The binder covers an exposed β-strand and a neighbouring lysine-rich helix on the DRBM domain of bovine interferon-inducible double-stranded RNA-dependent protein kinase activator A. All structures and binding effects discussed here come from computer modelling, not from measurement.

Target sequence: TPIQVLHEYGMKTKNIPVYECERSDVQIHVPTFTFRVTVGDITCTGEGTSKKLAKHRAAEAAINILKA

Starting minibinder, 86 residues: GNYNDVMSEEFRQEVLNIIKSKVGKEVDVEVTPEIEDMEFELTFSKQTEKGIKEAIVFVVVEGLSAEEIYEIYRPAIEKAVKRVKQ

At the start, the binder's third strand pairs with the target strand, with backbone hydrogen bonds from binder Ile56 to target Cys21 and from binder Phe58 to target Tyr19. The binder's Glu36, Asp37, Glu39 and Glu41 form salt bridges with a cluster of target lysines, Lys51, Lys52 and Lys55. Its third helix lies against target Ile16, Val18 and Glu20. Each design below makes one mutation in the running best, which is initially this starting binder.

## Design 1: p.Val57Ile

Adding a carbon with p.Val57Ile, in the third strand, is expected to leave affinity about the same. Valine and isoleucine both only graze target Tyr19, so the larger side chain finds nothing new to hold. Binder Ile72 loses its contact with target Ile16 at no apparent cost. Val57 stays.

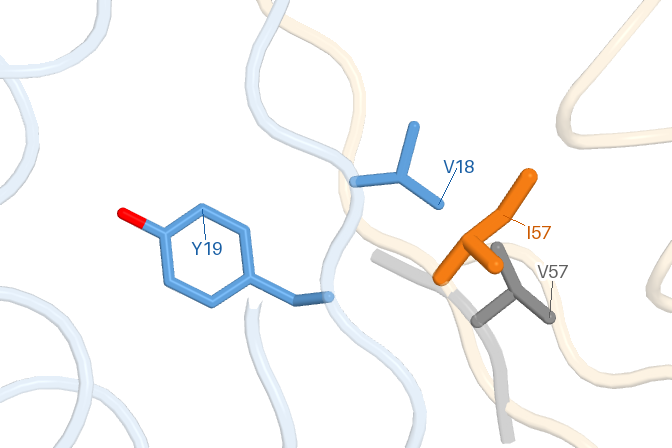
The p.Val57Ile site, with the old side chain in gray, the new one in orange, and target Val18 and Tyr19 in blue. Dashes in these pictures mark polar contacts in a single prediction; a bond that most other predictions lack is treated as absent in the text.

## Design 2: p.Lys79Gln

In the third helix, p.Lys79Gln makes no appreciable difference to predicted affinity. The lysine forms a salt bridge with target Glu20 but also sits near the like charge of target Arg36, whereas glutamine makes no lasting contact. Losing an attraction and a repulsion together may even out. The binder also shifts, bringing its Phe58 against target Tyr19 while giving up the backbone bond to target Cys21 and the contact of its Ile72 with target Ile16. The running best is unchanged.

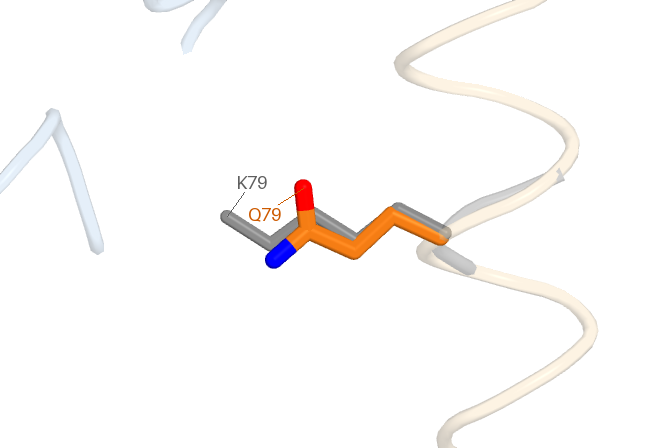
The p.Lys79Gln site, with the old binder laid onto the new pose and no target residue near enough to draw.

## Design 3: p.Phe58Ala

Trimming a third-strand side chain with p.Phe58Ala is expected to enhance affinity greatly. The phenylalanine ring lies against target Phe35 and Lys55. Alanine gives up those contacts, keeps the backbone hydrogen bond to target Tyr19 and now nestles against that residue. Elsewhere, binder Asp37 gains hydrogen bonds to target Thr1 and His56 and touches Ile3, and binder Arg83 is no longer close to the positive charge of target Arg36.

My reading is that the ring is too bulky here, and that removing it lets the surrounding surfaces settle together. A residue can make plausible contacts and still hinder the overall fit. This design becomes the running best.

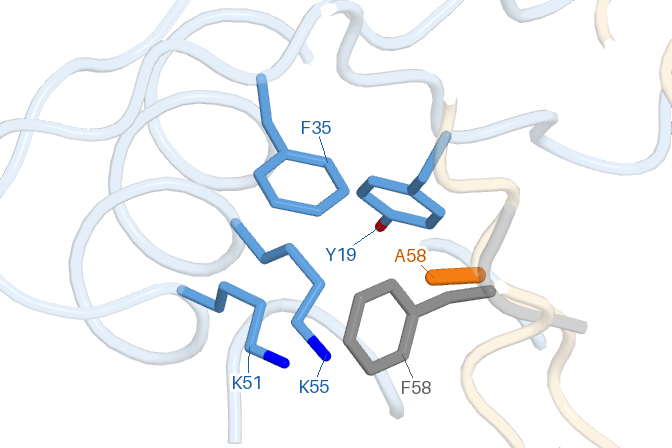
The p.Phe58Ala site with target Tyr19, Phe35, Lys51 and Lys55.

## Design 4: p.Ile56Leu

The isomer swap p.Ile56Leu, in the same strand, is expected to reduce affinity. Both side chains touch target Cys21 and Phe35, but leucine loses the backbone hydrogen bond to Cys21. The backbone bond between binder Ile52 and target Asp25 goes too, as does the packing of binder Lys79 against target Glu20. Isoleucine branches at its β-carbon and generally favors strands, so it may support this segment better. Ile56 is retained.

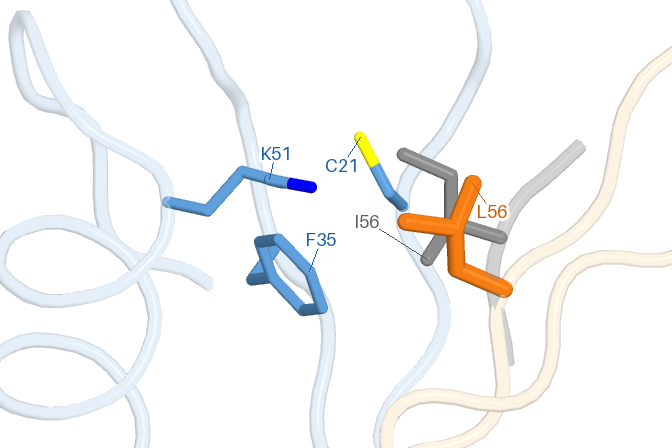
The p.Ile56Leu site with target Cys21, Phe35 and Lys51.

## Design 5: p.Glu39Met

Enhanced affinity is expected from p.Glu39Met, in the second strand. Glutamate rests against target Ile3 and Lys55 and forms a salt bridge with the lysine. Methionine cannot make that bridge, but it still touches both residues and also reaches target Tyr19. A flexible nonpolar chain probably suits a patch made of an isoleucine, an aromatic ring and the hydrocarbon stem of a lysine.

Meanwhile, binder Glu34 meets target Lys52 and binder Glu54 bridges to target Arg23, although binder Ala58 loses its packing against Tyr19. Met39 is carried forward with Ala58.

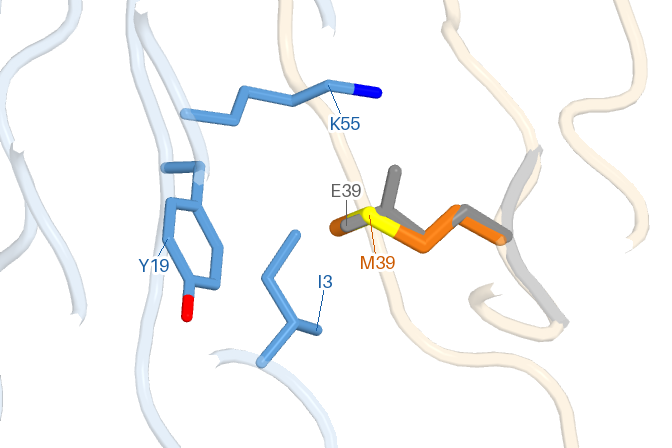
The p.Glu39Met site with target Ile3, Tyr19 and Lys55.

## Design 6: p.Lys50Val

Predicted affinity holds steady with the loop mutation p.Lys50Val. Either residue makes only glancing contact with target Asp25. The lysine has no salt bridge to that aspartate, which may be why its charge seems dispensable. The mutation is not kept.

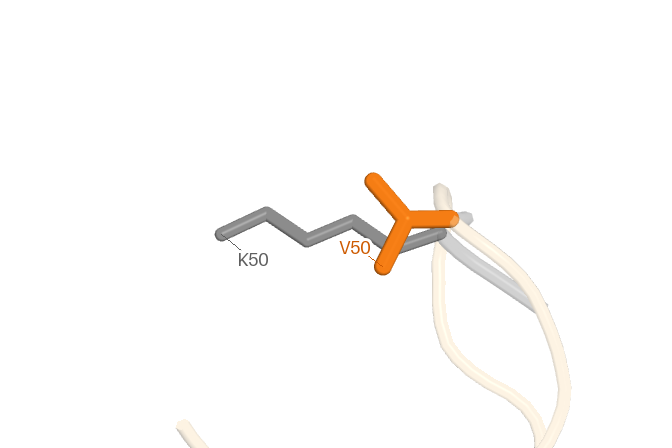
The p.Lys50Val site, with no target residue close enough to be shown.

## Design 7: p.Val57Ala

Shortening the side chain with p.Val57Ala is expected to reduce affinity sharply. Valine only brushes target Tyr19, yet with alanine the binder can no longer be placed reliably on the target. The direct contacts do not explain this. Since isoleucine is tolerated here, a β-branched hydrophobic residue may be needed to brace the third strand within the binder's own fold. The running best keeps Val57.

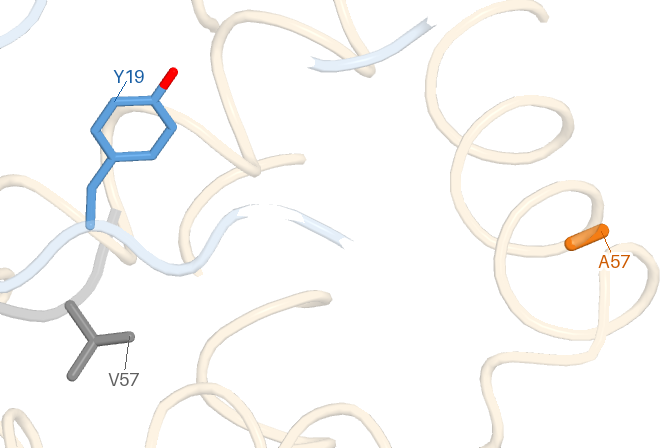
The p.Val57Ala variant laid onto the earlier design's pose, beside target Tyr19.

## Design 8: p.Glu36Trp

A large reduction in affinity is expected from p.Glu36Trp. This loop glutamate lies along target Lys52 and forms a salt bridge with it, while the tryptophan variant yields no trustworthy bound arrangement. Losing the charge pair, forcing a large ring into the loop, or both could be responsible. Glu36 remains.

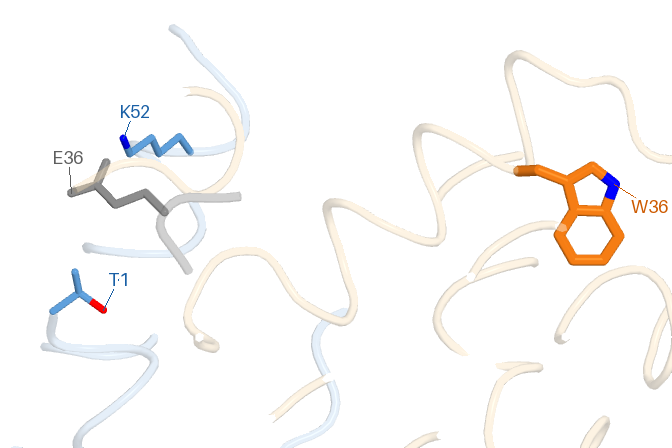
The p.Glu36Trp variant laid onto the earlier design's pose, with target Thr1 and Lys52.

## Design 9: p.Ile52Lys

Introducing a charge early in the third strand with p.Ile52Lys leaves expected affinity essentially unchanged. Both residues form a backbone-to-backbone hydrogen bond with target Asp25, an interaction that uses no side-chain atoms. The lysine gains no salt bridge, and the running best stands.

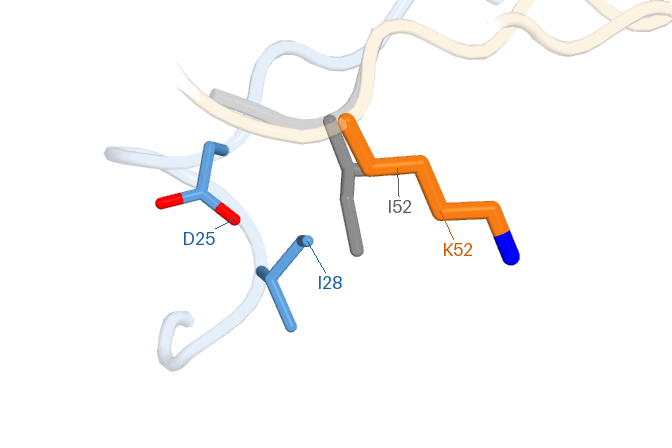
The p.Ile52Lys site with target Asp25 and Ile28.

## Design 10: p.Ile52His

With p.Ile52His, no real change in affinity is predicted. Histidine preserves the same backbone bond to target Asp25. Aliphatic, positively charged and aromatic side chains all fare alike here, which suggests that the main chain does the work. Ile52 is left in place.

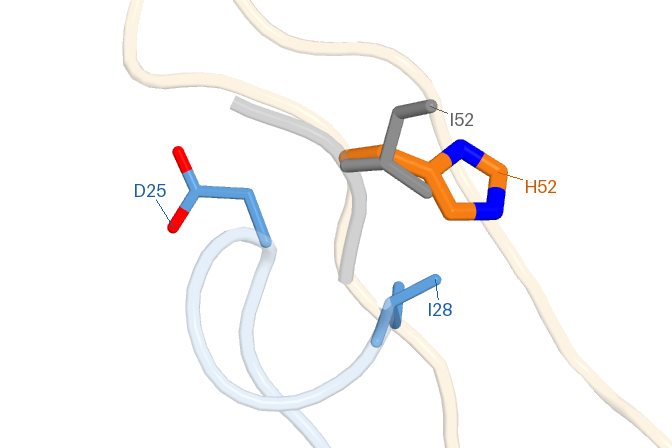
The p.Ile52His site with target Asp25 and Ile28.

## Design 11: p.Glu34Arg

Reversing a first-strand charge with p.Glu34Arg is expected to reduce affinity. Glutamate rests against target Lys52, whereas arginine puts a positive charge close to target Lys51 and Lys55, so repulsion is the likely cause. Binder Asp37 also loses its hydrogen bond to target Thr1 and its packing against His56, and binder Glu41 sits less snugly by target Lys51. A regained contact between binder Ile72 and target Ile16 does not appear to compensate. The mutation is dropped.

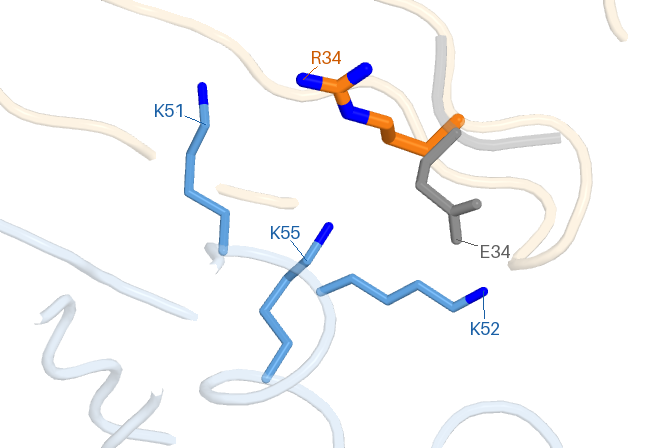
The p.Glu34Arg site with target Lys51, Lys52 and Lys55.

## Design 12: p.Tyr73Asn

The third-helix mutation p.Tyr73Asn is expected to be roughly neutral for affinity. Tyrosine covers target Ile16 and Val18, while the smaller asparagine reaches only Val18. Other binder residues may take up the slack: Ile72 meets target Ile16, Leu64 meets target Met11, and Glu62 gains a backbone hydrogen bond with target His7. Binder Glu34, however, loses its contact with target Lys52. The running best retains Tyr73.

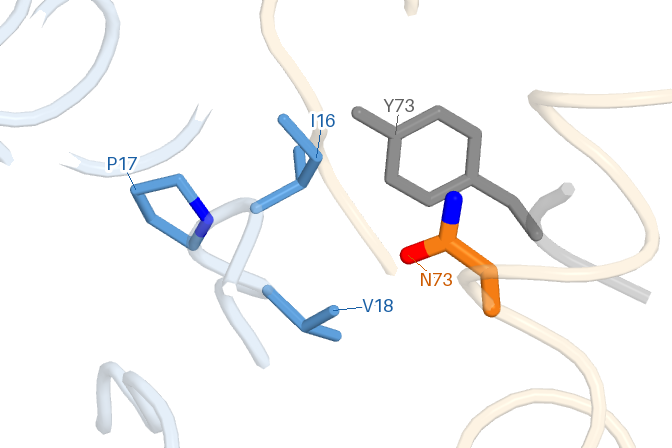
The p.Tyr73Asn site with target Ile16, Pro17 and Val18.

## Design 13: p.Glu41Trp

Placing a large aromatic residue in the second strand with p.Glu41Trp is expected to enhance affinity. Glutamate forms salt bridges with target Lys51 and Lys55. Tryptophan trades them for broad contact with target Phe35, Lys51, Lys52 and Lys55. Lysines have long hydrocarbon stems that can lie against an indole ring, and this packing plausibly outweighs the lost charge pairs.

Binder Asp37 now bridges to target Lys55, binder Ile56 reaches target Lys51, and binder Ala58 again rests against target Tyr19. The hydrogen bond from Asp37 to target Thr1 and the contact of binder Tyr73 with target Val18 are lost. Trp41 joins Ala58 and Met39 in the running best.

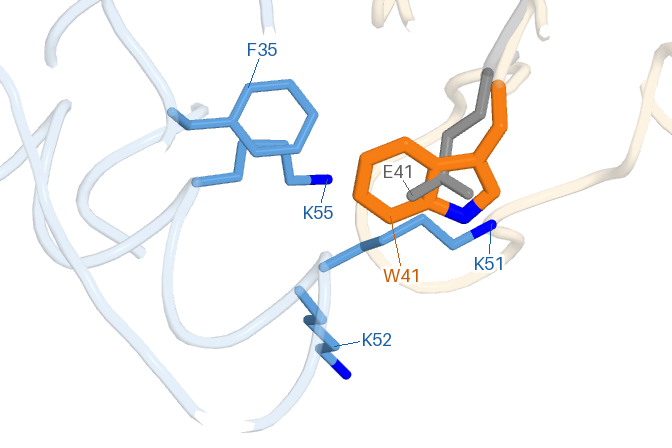
The p.Glu41Trp site with target Phe35, Lys51, Lys52 and Lys55.

## Design 14: p.Asp37Ile

For the loop mutation p.Asp37Ile, the expectation is reduced affinity. Aspartate fits against target Ile3 and His56, hydrogen-bonds to the histidine and forms a salt bridge with target Lys55. Isoleucine touches only target Gln4, and the binder adopts a different pose. The carboxylate probably helps to position this loop in a way that a nonpolar side chain cannot. Asp37 is kept.

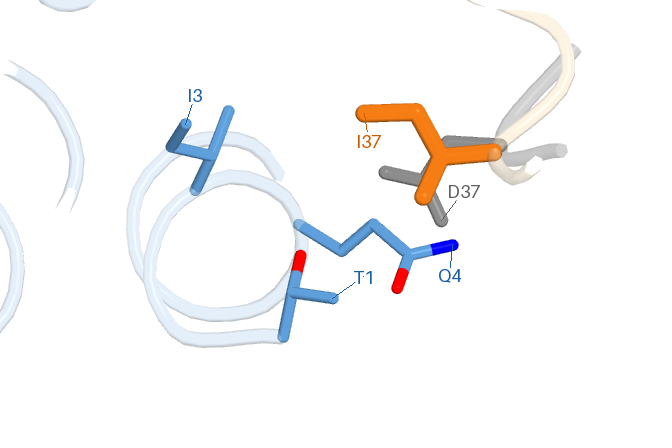
The p.Asp37Ile site with target Thr1, Ile3 and Gln4, the old binder laid onto the new pose.

## Design 15: p.Trp41Asp

Exchanging the ring for a short acid with p.Trp41Asp is expected to leave affinity much as it is. The broad packing disappears, and aspartate forms salt bridges with target Lys51 and Lys55 instead. Binder Glu36 and Asp37 gain contacts with target Thr1, as does binder Ile52 with target Ile28. In return, Asp37 loses its bridge to Lys55, and binder Ala58 and Lys79 lose their packing against target Tyr19 and Glu20, respectively.

Position 41 therefore seems to work through either packing or charge pairing. The contacts do not settle why aspartate matches tryptophan when glutamate does not, though its shorter reach may fit better. Trp41 stays in the running best.

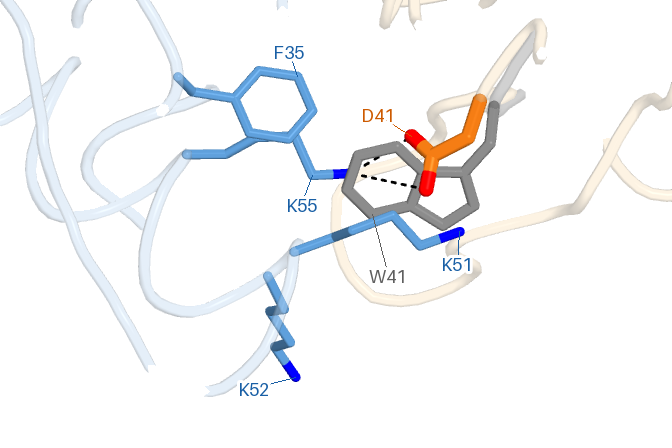
The p.Trp41Asp site with target Phe35, Lys51, Lys52 and Lys55.

## Design 16: p.Ile56Leu

Made now alongside Met39 and Trp41, p.Ile56Leu is again expected to reduce affinity. This time leucine keeps the backbone bond to target Cys21 and still touches Cys21 and Lys51, but it loses target Phe35. Binder Tyr73 also parts from target Ile16. The losses differ from those in design 4, so a generally poorer fit of leucine's shape is a likelier explanation than any single bond. The mutation is not adopted.

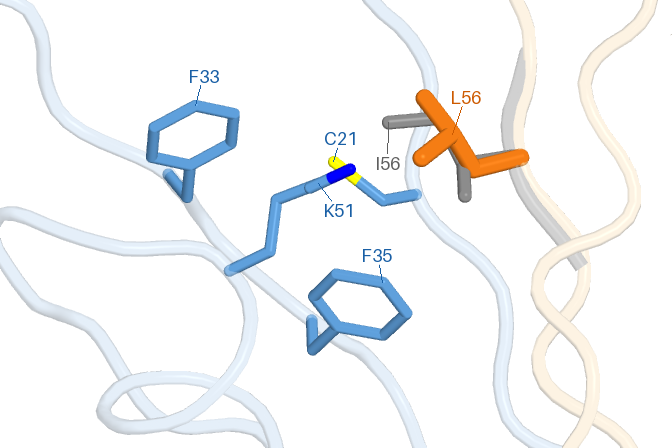
The p.Ile56Leu site with target Cys21, Phe33, Phe35 and Lys51.

## What the predictions favor

The best design overall is design 13, which carries p.Phe58Ala, p.Glu39Met and p.Glu41Trp. Together these are expected to enhance affinity greatly over the start, and the interface is modelled with confidence.

Final sequence: GNYNDVMSEEFRQEVLNIIKSKVGKEVDVEVTPEIEDMMFWLTFSKQTEKGIKEAIVAVVVEGLSAEEIYEIYRPAIEKAVKRVKQ

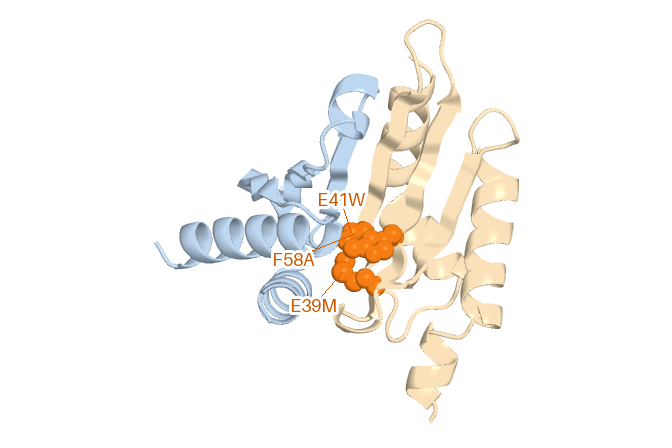
The whole final complex, with the target in pale blue, the binder in pale orange and the side chains that differ from the start as orange spheres.

The predictions favor a binder strand whose positions 52, 54, 56 and 58 pair through the backbone with target Asp25, Arg23, Cys21 and Tyr19. Along it they prefer a small alanine to phenylalanine at 58, isoleucine to leucine at 56, and a β-branched residue at 57, even though that side chain hardly meets the target.

Facing the target's lysine-rich helix, they favor nonpolar packing bordered by acids. Binder Met39 covers target Tyr19 and Lys55, and position 41 takes either tryptophan against target Phe35 and the lysines or aspartate paired with their charges. Binder Glu34, Glu36 and Asp37 supply salt bridges to target Lys52 and Lys55, with Asp37 also hydrogen-bonding to target His56.

Binder positions 50, 52, 73 and 79 tolerate the substitutions tried. The changes to avoid, by these predictions, are an aromatic ring at 58, leucine at 56, alanine at 57, a positive charge at 34, and hydrophobic replacements for the loop acids at 36 and 37.